Designing a minibinder against Spr

The target is the probable endopeptidase Spr from Enterobacteriaceae.

Target sequence: MPAGKACVTASAAAPRKGIDCSAFVQRTFREQFGLELPRSTSEQQDSGKSISRSQLRTGDLVLFRAGSTGRHVGIYIGNDQFVHASTSSGVTISSMNEPYWKKRYNEARRVLSRS

Starting binder sequence: MSEAEEELEEILEGLSDDEQLKLFRIFFEVLQNNPSAKTISEIIEEFIKKLRKTNPGIDEEKLQRVLSDPETLEYLIGVMIRADVKIEQKRQ

Structure prediction before any mutation:
Amino acid sequence: MPAGKACVTASAAAPRKGIDCSAFVQRTFREQFGLELPRSTSEQQDSGKSISRSQLRTGDLVLFRAGSTGRHVGIYIGNDQFVHASTSSGVTISSMNEPYWKKRYNEARRVLSRS
Amino acid sequence: MSEAEEELEEILEGLSDDEQLKLFRIFFEVLQNNPSAKTISEIIEEFIKKLRKTNPGIDEEKLQRVLSDPETLEYLIGVMIRADVKIEQKRQ
């Protein structure tokens, strides 16, 4: 997980340093939804169904071309914002409209079914 | 689930879905308004200060203690996401 350009506006806190982006997503969905997602970002990118940016809703995964591996994942939380983690910054919130993230946006995935 | 996470869950169970959403908005507001200049302790203190105005009966010492654990703070963020998803599903 690269640290260099992530989360430039949202984090004064690093409440859980050492957790990477896909590990955070995996843990969140396991704990909160009973849904076991794959461990890696690349496998998470292939999970669920593809969602256009205009159809995003809270709980959708958002994928970016970022970091040393070229893949970064977060969880959409509405208002063009997403929550995500990196080993250097911990868990934080960023905007999809910030130039860094807007330029690197790749796709979104919906892994939650209606219950 | 850790003891701190269980204590946090007890606090949250006393709140309606709407109250949990308000807690979510307050927490994200604090994070977004002070992203680079504050320690986690200061962020938690500001959060509790704002929460006190809406929920004056809340056990502030307990909340401060449990949220000082980074794993418990991450757990709270997950609970907030779940609450927001639940609200979206009701509107359908």

Every structure and outcome here is computed rather than measured, so all statements about binding are predictions.

Q: The first step puts glutamate in place of the binder's Ala37, a loop residue grazing target Ala12, and alanine in place of Met80, which has no steady contact from helix 5. How does the design fare?

A: It is superior by the score and becomes the current lead. Neither new residue holds a contact, but the pose shifts: binder Phe28 gains target Thr58, while binder Pro70 leaves target Arg16. Any benefit is probably indirect.

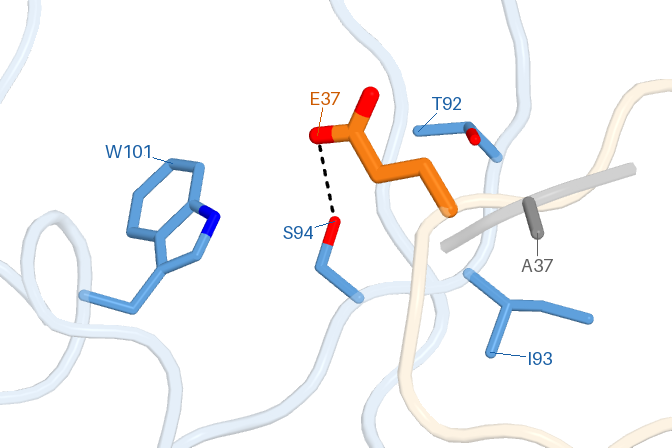
Glutamate (orange) in place of Ala37 (gray, old binder overlaid on the new pose), with target Thr92, Ile93, Ser94 and Trp101 in blue. Each close-up shows one of several predicted models, with close polar atoms joined by dashes; the text counts only contacts that most of the models share.

Q: Binder Val85, in helix 5, rests against target Phe33, Thr58 and Leu112. What does isoleucine in its place do?

A: The result is superior and is carried forward. Ile85 keeps Phe33 and Thr58 but not Leu112, and binder Asn33 and Ser36 gain hydrogen bonds to target Asn79 and Glu98. A slightly larger nonpolar side chain may fit this patch better.

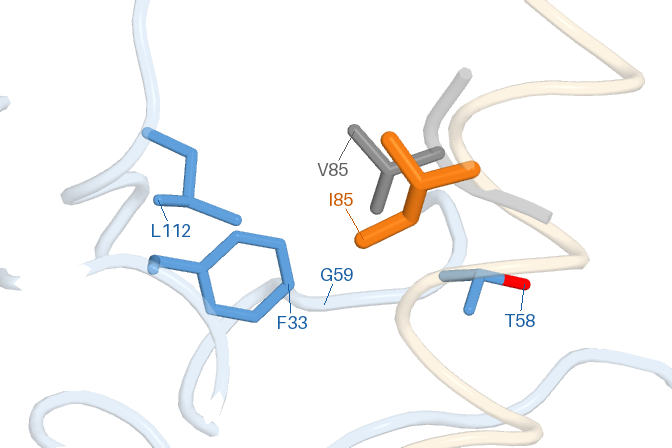
Isoleucine in place of Val85, with target Phe33, Thr58 and Leu112.

Q: Binder Gln32, in helix 2, hydrogen-bonds to the backbone of target Ile77. What follows with valine in its place?

A: By the score this is inferior, and it is dropped. Valine lies against target Ile77 and Gly78, and its backbone bonds to target Gln81. It cannot make glutamine's side-chain bond, though that alone need not explain the result.

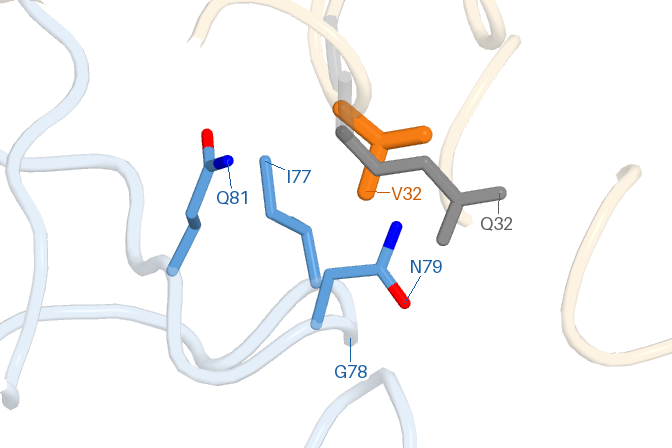
Valine in place of Gln32, with target Ile77, Gly78 and Gln81.

Q: The binder takes valine in place of Ile40, which brushes target Val91 from helix 3, and arginine in place of Ile85, which sits on target Phe33 and Thr58. What happens?

A: The design is far inferior, so the current lead stands. Val40 still brushes Val91, while Arg85 abandons both partners for target Leu112 and the backbone of Ser113. A charge probably suits the Phe33 patch poorly, but neither replacement is tested alone.

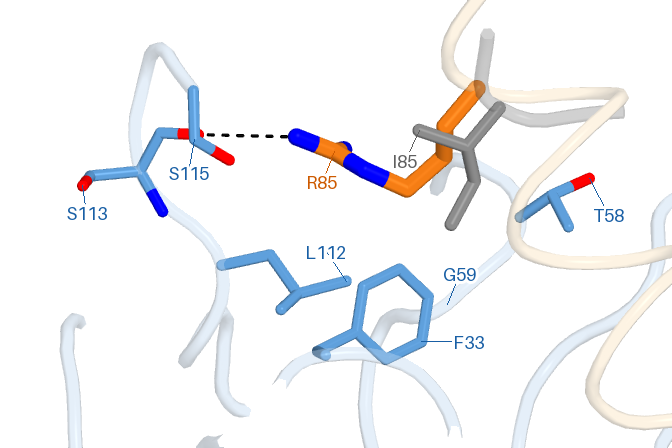
Arginine in place of Ile85, with target Phe33, Thr58, Leu112 and Ser113.

Q: Alanine returns in place of binder Glu37, which has no steady contact, and glutamate goes in place of Gln89, in helix 5 and just reaching target Arg114. How does this compare?

A: It is superior by the score, and both replacements stay. Ala37 grazes target Ile93 and Glu98, and Glu89 still only skims Arg114. Opposite charges may attract there, although no salt bridge appears in this model.

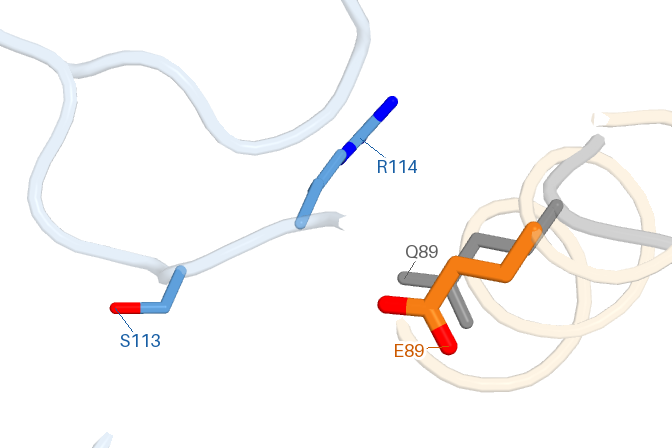
Glutamate in place of Gln89, with target Ser113 and Arg114.

Q: What about proline in place of binder Thr39, a loop residue without steady contact, and methionine in place of Ile40, now resting on target Val91?

A: This superior design becomes the current lead. Pro39 has no steady contact, Met40 lies on target Thr92, and binder Glu71 gains a backbone hydrogen bond to target Arg27. Proline may steady the start of helix 3 while flexible methionine adapts to the target strand.

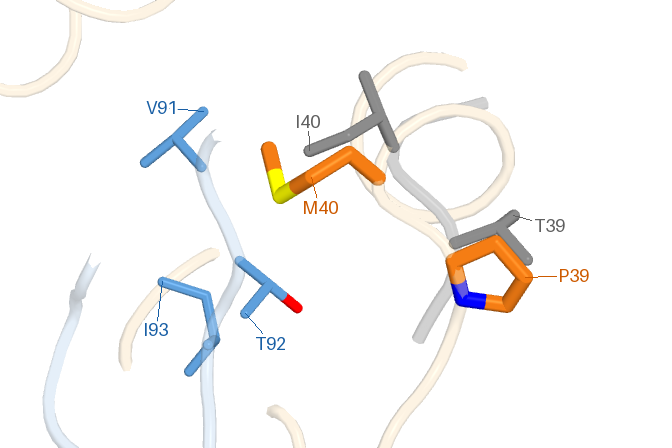
Proline and methionine in place of Thr39 and Ile40, with target Val91, Thr92 and Ile93.

Q: Binder Phe28, in helix 2, presses on target Thr58 and Ile77, and binder Val79, in helix 5, grazes target Gln32. What comes of tyrosine in place of Phe28 and glutamate in place of Val79?

A: The pair is far inferior and is discarded. Tyr28 adds hydrogen bonds to both partners and Glu79 still grazes Gln32, but binder Glu5 loses its salt bridge to target Arg27, and binder Asn33 its bond to target Asn79. Either added polar group may unsettle the fit.

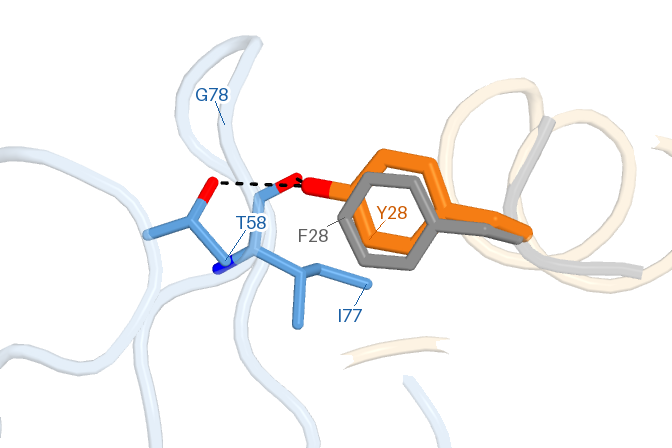
Tyrosine in place of Phe28, with target Thr58, Ile77 and Gly78.

Q: The next step has valine in place of binder Ile43, which skims target Ile93 from helix 3, and leucine in place of binder Ile77, which meets target Val83 and Val91 from helix 5. What is the outcome?

A: Far inferior by the score, it leaves the current lead unchanged. Val43 loses contact, Leu77 hardly reaches either valine, and helix 2 loses its bonds to target Asn79. Side-chain shape seems to matter here as well as nonpolar character.

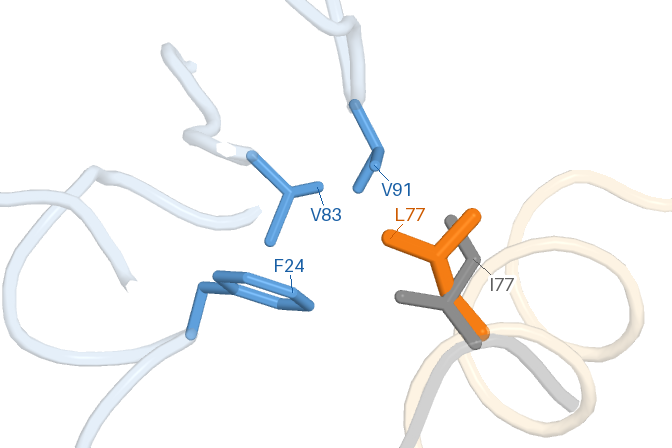
Leucine in place of binder Ile77, with target Phe24, Val83 and Val91.

Q: In helix 5, binder Pro70 touches target Lys17, and binder Asp84 hydrogen-bonds to target Thr58. How does glutamate in place of each fare?

A: The design is superior and takes over as the current lead. Glu70 lies against target Gly90 and bonds to the backbone of Val91. Glu84 has no steady contact, while binder Glu89 forms a salt bridge with target Arg114. These new polar links plausibly outweigh the lost bond.

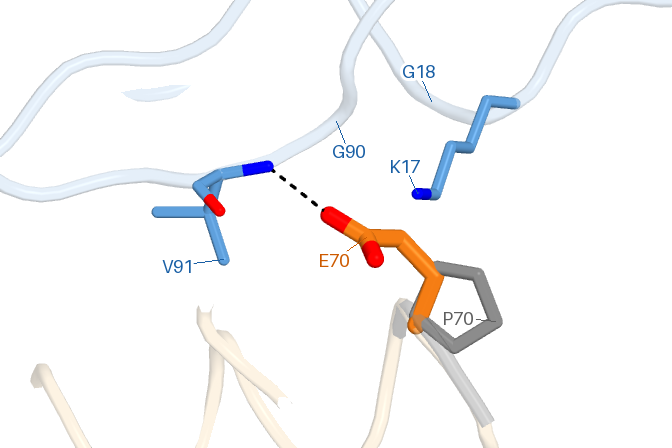
Glutamate in place of Pro70, with target Lys17, Gly90 and Val91.

Q: The binder gets histidine in place of Phe28, seated on target Thr58 and Ile77, and threonine in place of its own Ile77, seated on target Val83 and Val91. What results?

A: An inferior design results, and it is not kept. His28 bonds to the backbone of target Ile77 but leaves Thr58, and Thr77 retains only Val83. Smaller, more polar side chains probably cover this surface less well.

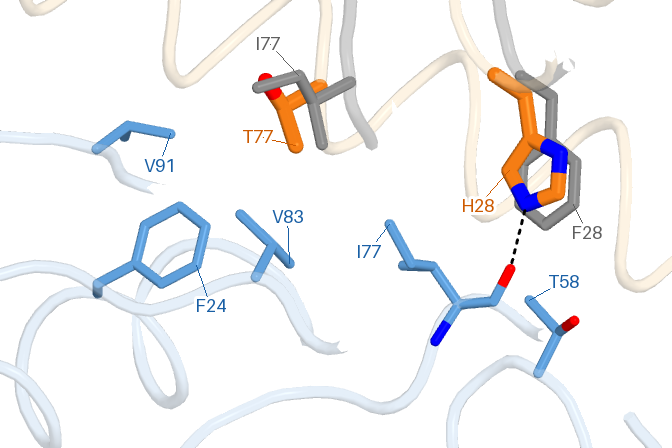
Histidine and threonine in place of binder Phe28 and Ile77, with target Thr58, Ile77, Val83 and Val91.

Q: Valine goes in place of both binder Gln32, bonded to target Ile77, and binder Asn34, a loop residue brushing target Gln81 and Ile93. How do they do?

A: They are about level by the score, and the current lead remains. Val32 lies on target Ile77 and Gly78, while Val34 meets Ile93 and makes a backbone bond to Gln81. Added packing may offset the lost side-chain bond.

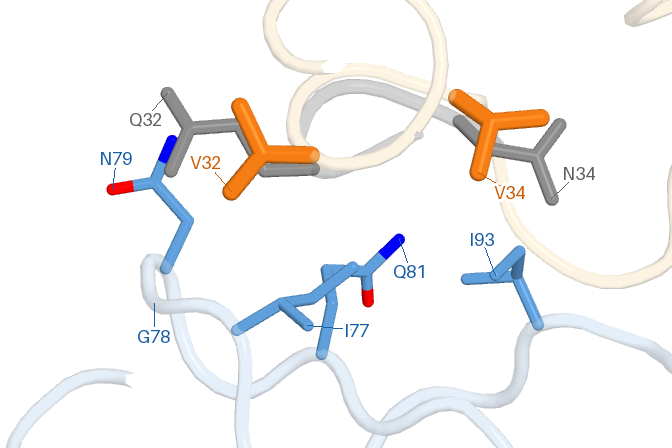
Valine in place of Gln32 and Asn34, with target Ile77, Gly78, Gln81 and Ile93.

Q: What of histidine in place of binder Phe28, on target Thr58 and Ile77, with phenylalanine in place of binder Val79, just touching target Gln32?

A: The score hardly moves, and neither is adopted. His28 again bonds to the target backbone, and Phe79 settles against target Gln32. This suggests that threonine caused the earlier setback with histidine, unless Phe79 is compensating here.

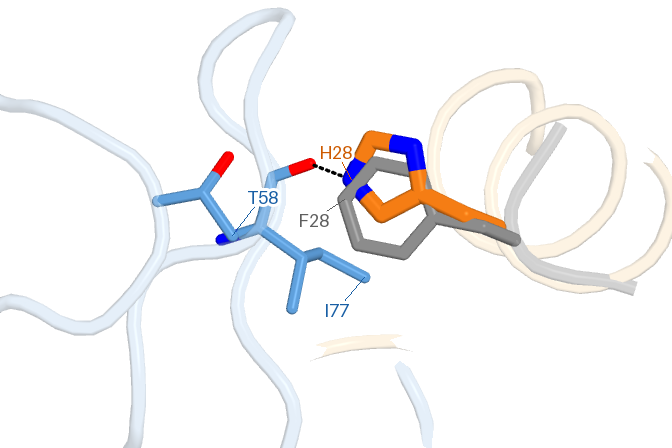
Histidine in place of Phe28, with target Thr58 and Ile77.

Q: Binder Met40 and Ile43 now rest on target Thr92 and Ile93, respectively. What happens with aspartate in place of Met40 and tryptophan in place of Ile43?

A: The design proves far inferior and is set aside. Neither new residue holds a contact, and helix 2 loses several. The charge, the bulky ring or both may keep helix 3 off the target strand.

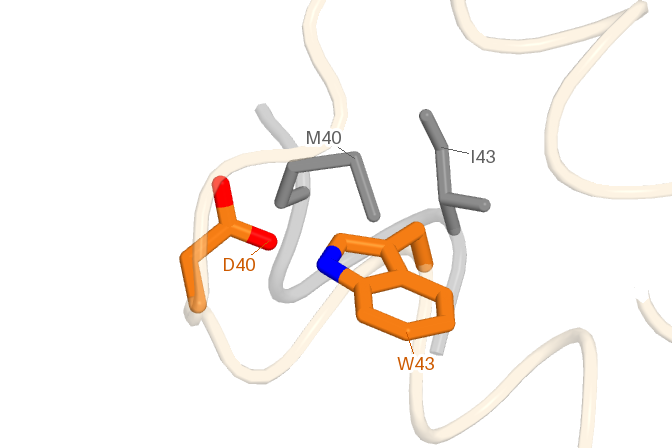
Aspartate and tryptophan in place of Met40 and Ile43, old binder overlaid on the new pose, with no target residue near enough to draw.

Q: This step puts methionine in place of binder Leu31, which meets target Ile93 from helix 2, and glutamate in place of binder Ala37, which grazes target Glu98. How does it compare?

A: It is roughly equal, so the current lead holds. Met31 keeps Ile93. Glu37 touches target Ser94 and bonds to the backbone of Ser95, but nears the like charge of Glu98, and binder Glu89 loses its salt bridge. Gains and losses may cancel.

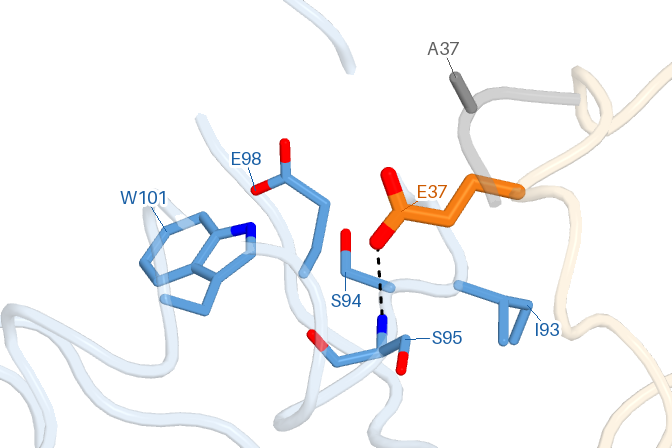
Glutamate in place of Ala37, with target Ser94, Ser95 and Glu98.

Q: What does proline do in place of binder Phe28, which covers target Thr58 and Ile77?

A: By the score it is far inferior, and phenylalanine stays. Pro28 holds neither contact, and binder Asn33 loses its bond to target Asn79. Proline removes the aromatic ring and probably distorts helix 2.

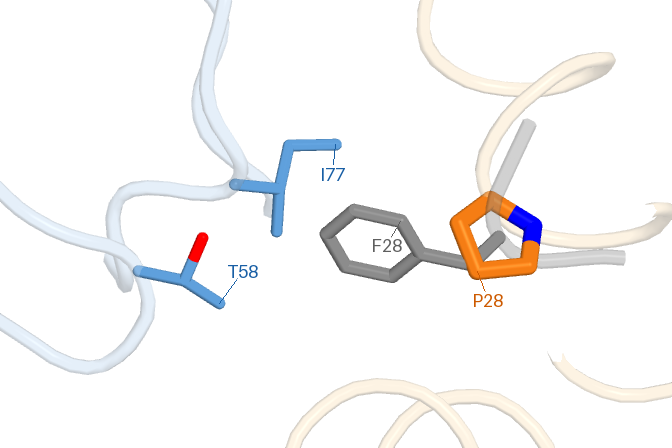
Proline in place of Phe28, with target Thr58 and Ile77.

Q: Binder Ala37 lightly touches target Glu98. What does glutamate in its place do alone?

A: It makes little difference and is not retained. Glu37 sits near Glu98 without evident penalty, perhaps because a loop can accommodate the repulsion.

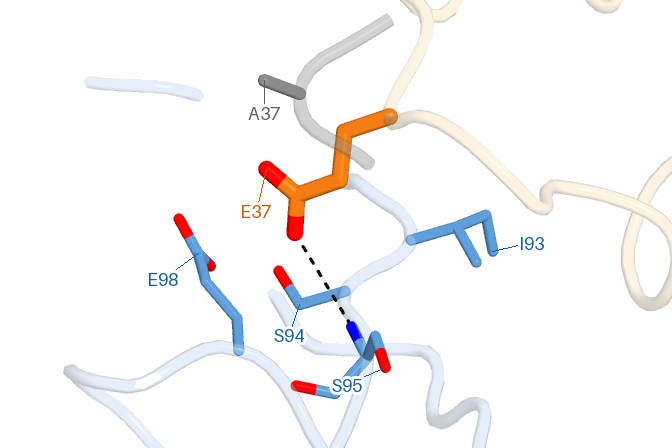
Glutamate in place of Ala37, with target Ile93, Ser94, Ser95 and Glu98.

Q: In the current lead, binder Gln32 both touches and bonds to target Ile77. How does valine alone fare in its place?

A: The two are about even, and glutamine stays. Val32 lies along target Ile77, Gly78 and Asn79. The same replacement was inferior earlier, so its effect appears to depend on the surrounding design.

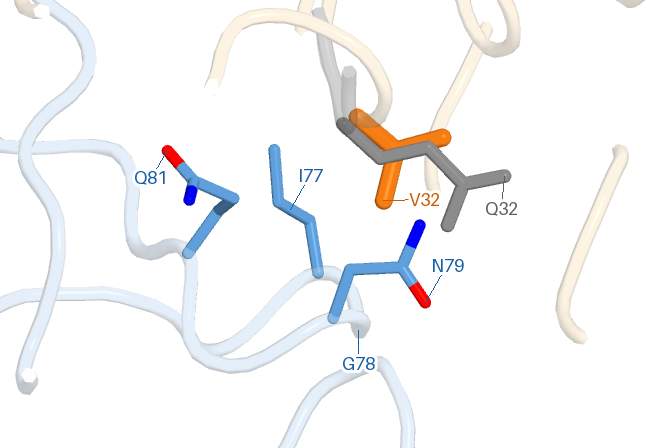
Valine in place of Gln32, with target Ile77, Gly78 and Asn79.

Q: What follows from alanine in place of binder Gln32, bonded to target Ile77, and aspartate in place of binder Glu71, which skims target Arg27 from helix 5?

A: The design is far inferior by the score and is rejected. Asp71 forms a salt bridge with Arg27, but the pose shifts: Ala32 moves to target Ile93, and binder Phe28, Asn33 and Met40 each lose a contact. Alanine may be too small to seat helix 2, though aspartate could also drive the shift.

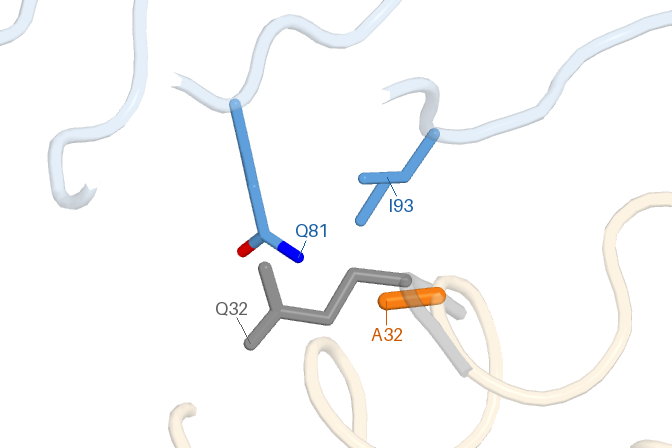
Alanine in place of Gln32, old binder overlaid on the new pose, with target Gln81 and Ile93.

The best design comes from the ninth step. It is far superior to the start by the score, has a confidently predicted interface, and carries Pro39, Met40, Glu70, Ala80, Glu84, Ile85 and Glu89.

Final binder sequence: MSEAEEELEEILEGLSDDEQLKLFRIFFEVLQNNPSAKPMSEIIEEFIKKLRKTNPGIDEEKLQRVLSDEETLEYLIGVAIRAEIKIEEKRQ

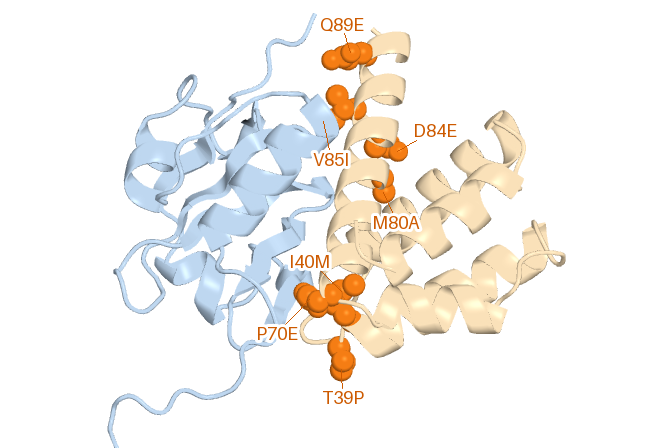
The final complex, target pale blue and binder pale orange, with side chains that differ from the start as orange spheres.

The predictions favor a binder with well-fitted nonpolar side chains at the center: Phe28 on target Thr58 and Ile77, isoleucine at 77 on target Val83 and Val91, Ile85 on target Phe33, Leu31 and Ile43 on target Ile93, and Met40 on target Thr92. Around these, the favored model has binder Glu70 and Gln32 bonding to the target backbone, Asn33 to target Asn79, Glu74 pairing with target Arg27, and Glu88 and Glu89 with target Arg114. Binder position 37 tolerates alanine or glutamate.

The predictions disfavor proline at binder position 28. Less certainly, because they come in pairs, they also disfavor charge at 40, 79 or 85, tyrosine at 28, alanine at 32, and changes of shape at 43 or 77. An extra hydrogen bond or salt bridge is not expected to help if the surrounding fit is lost.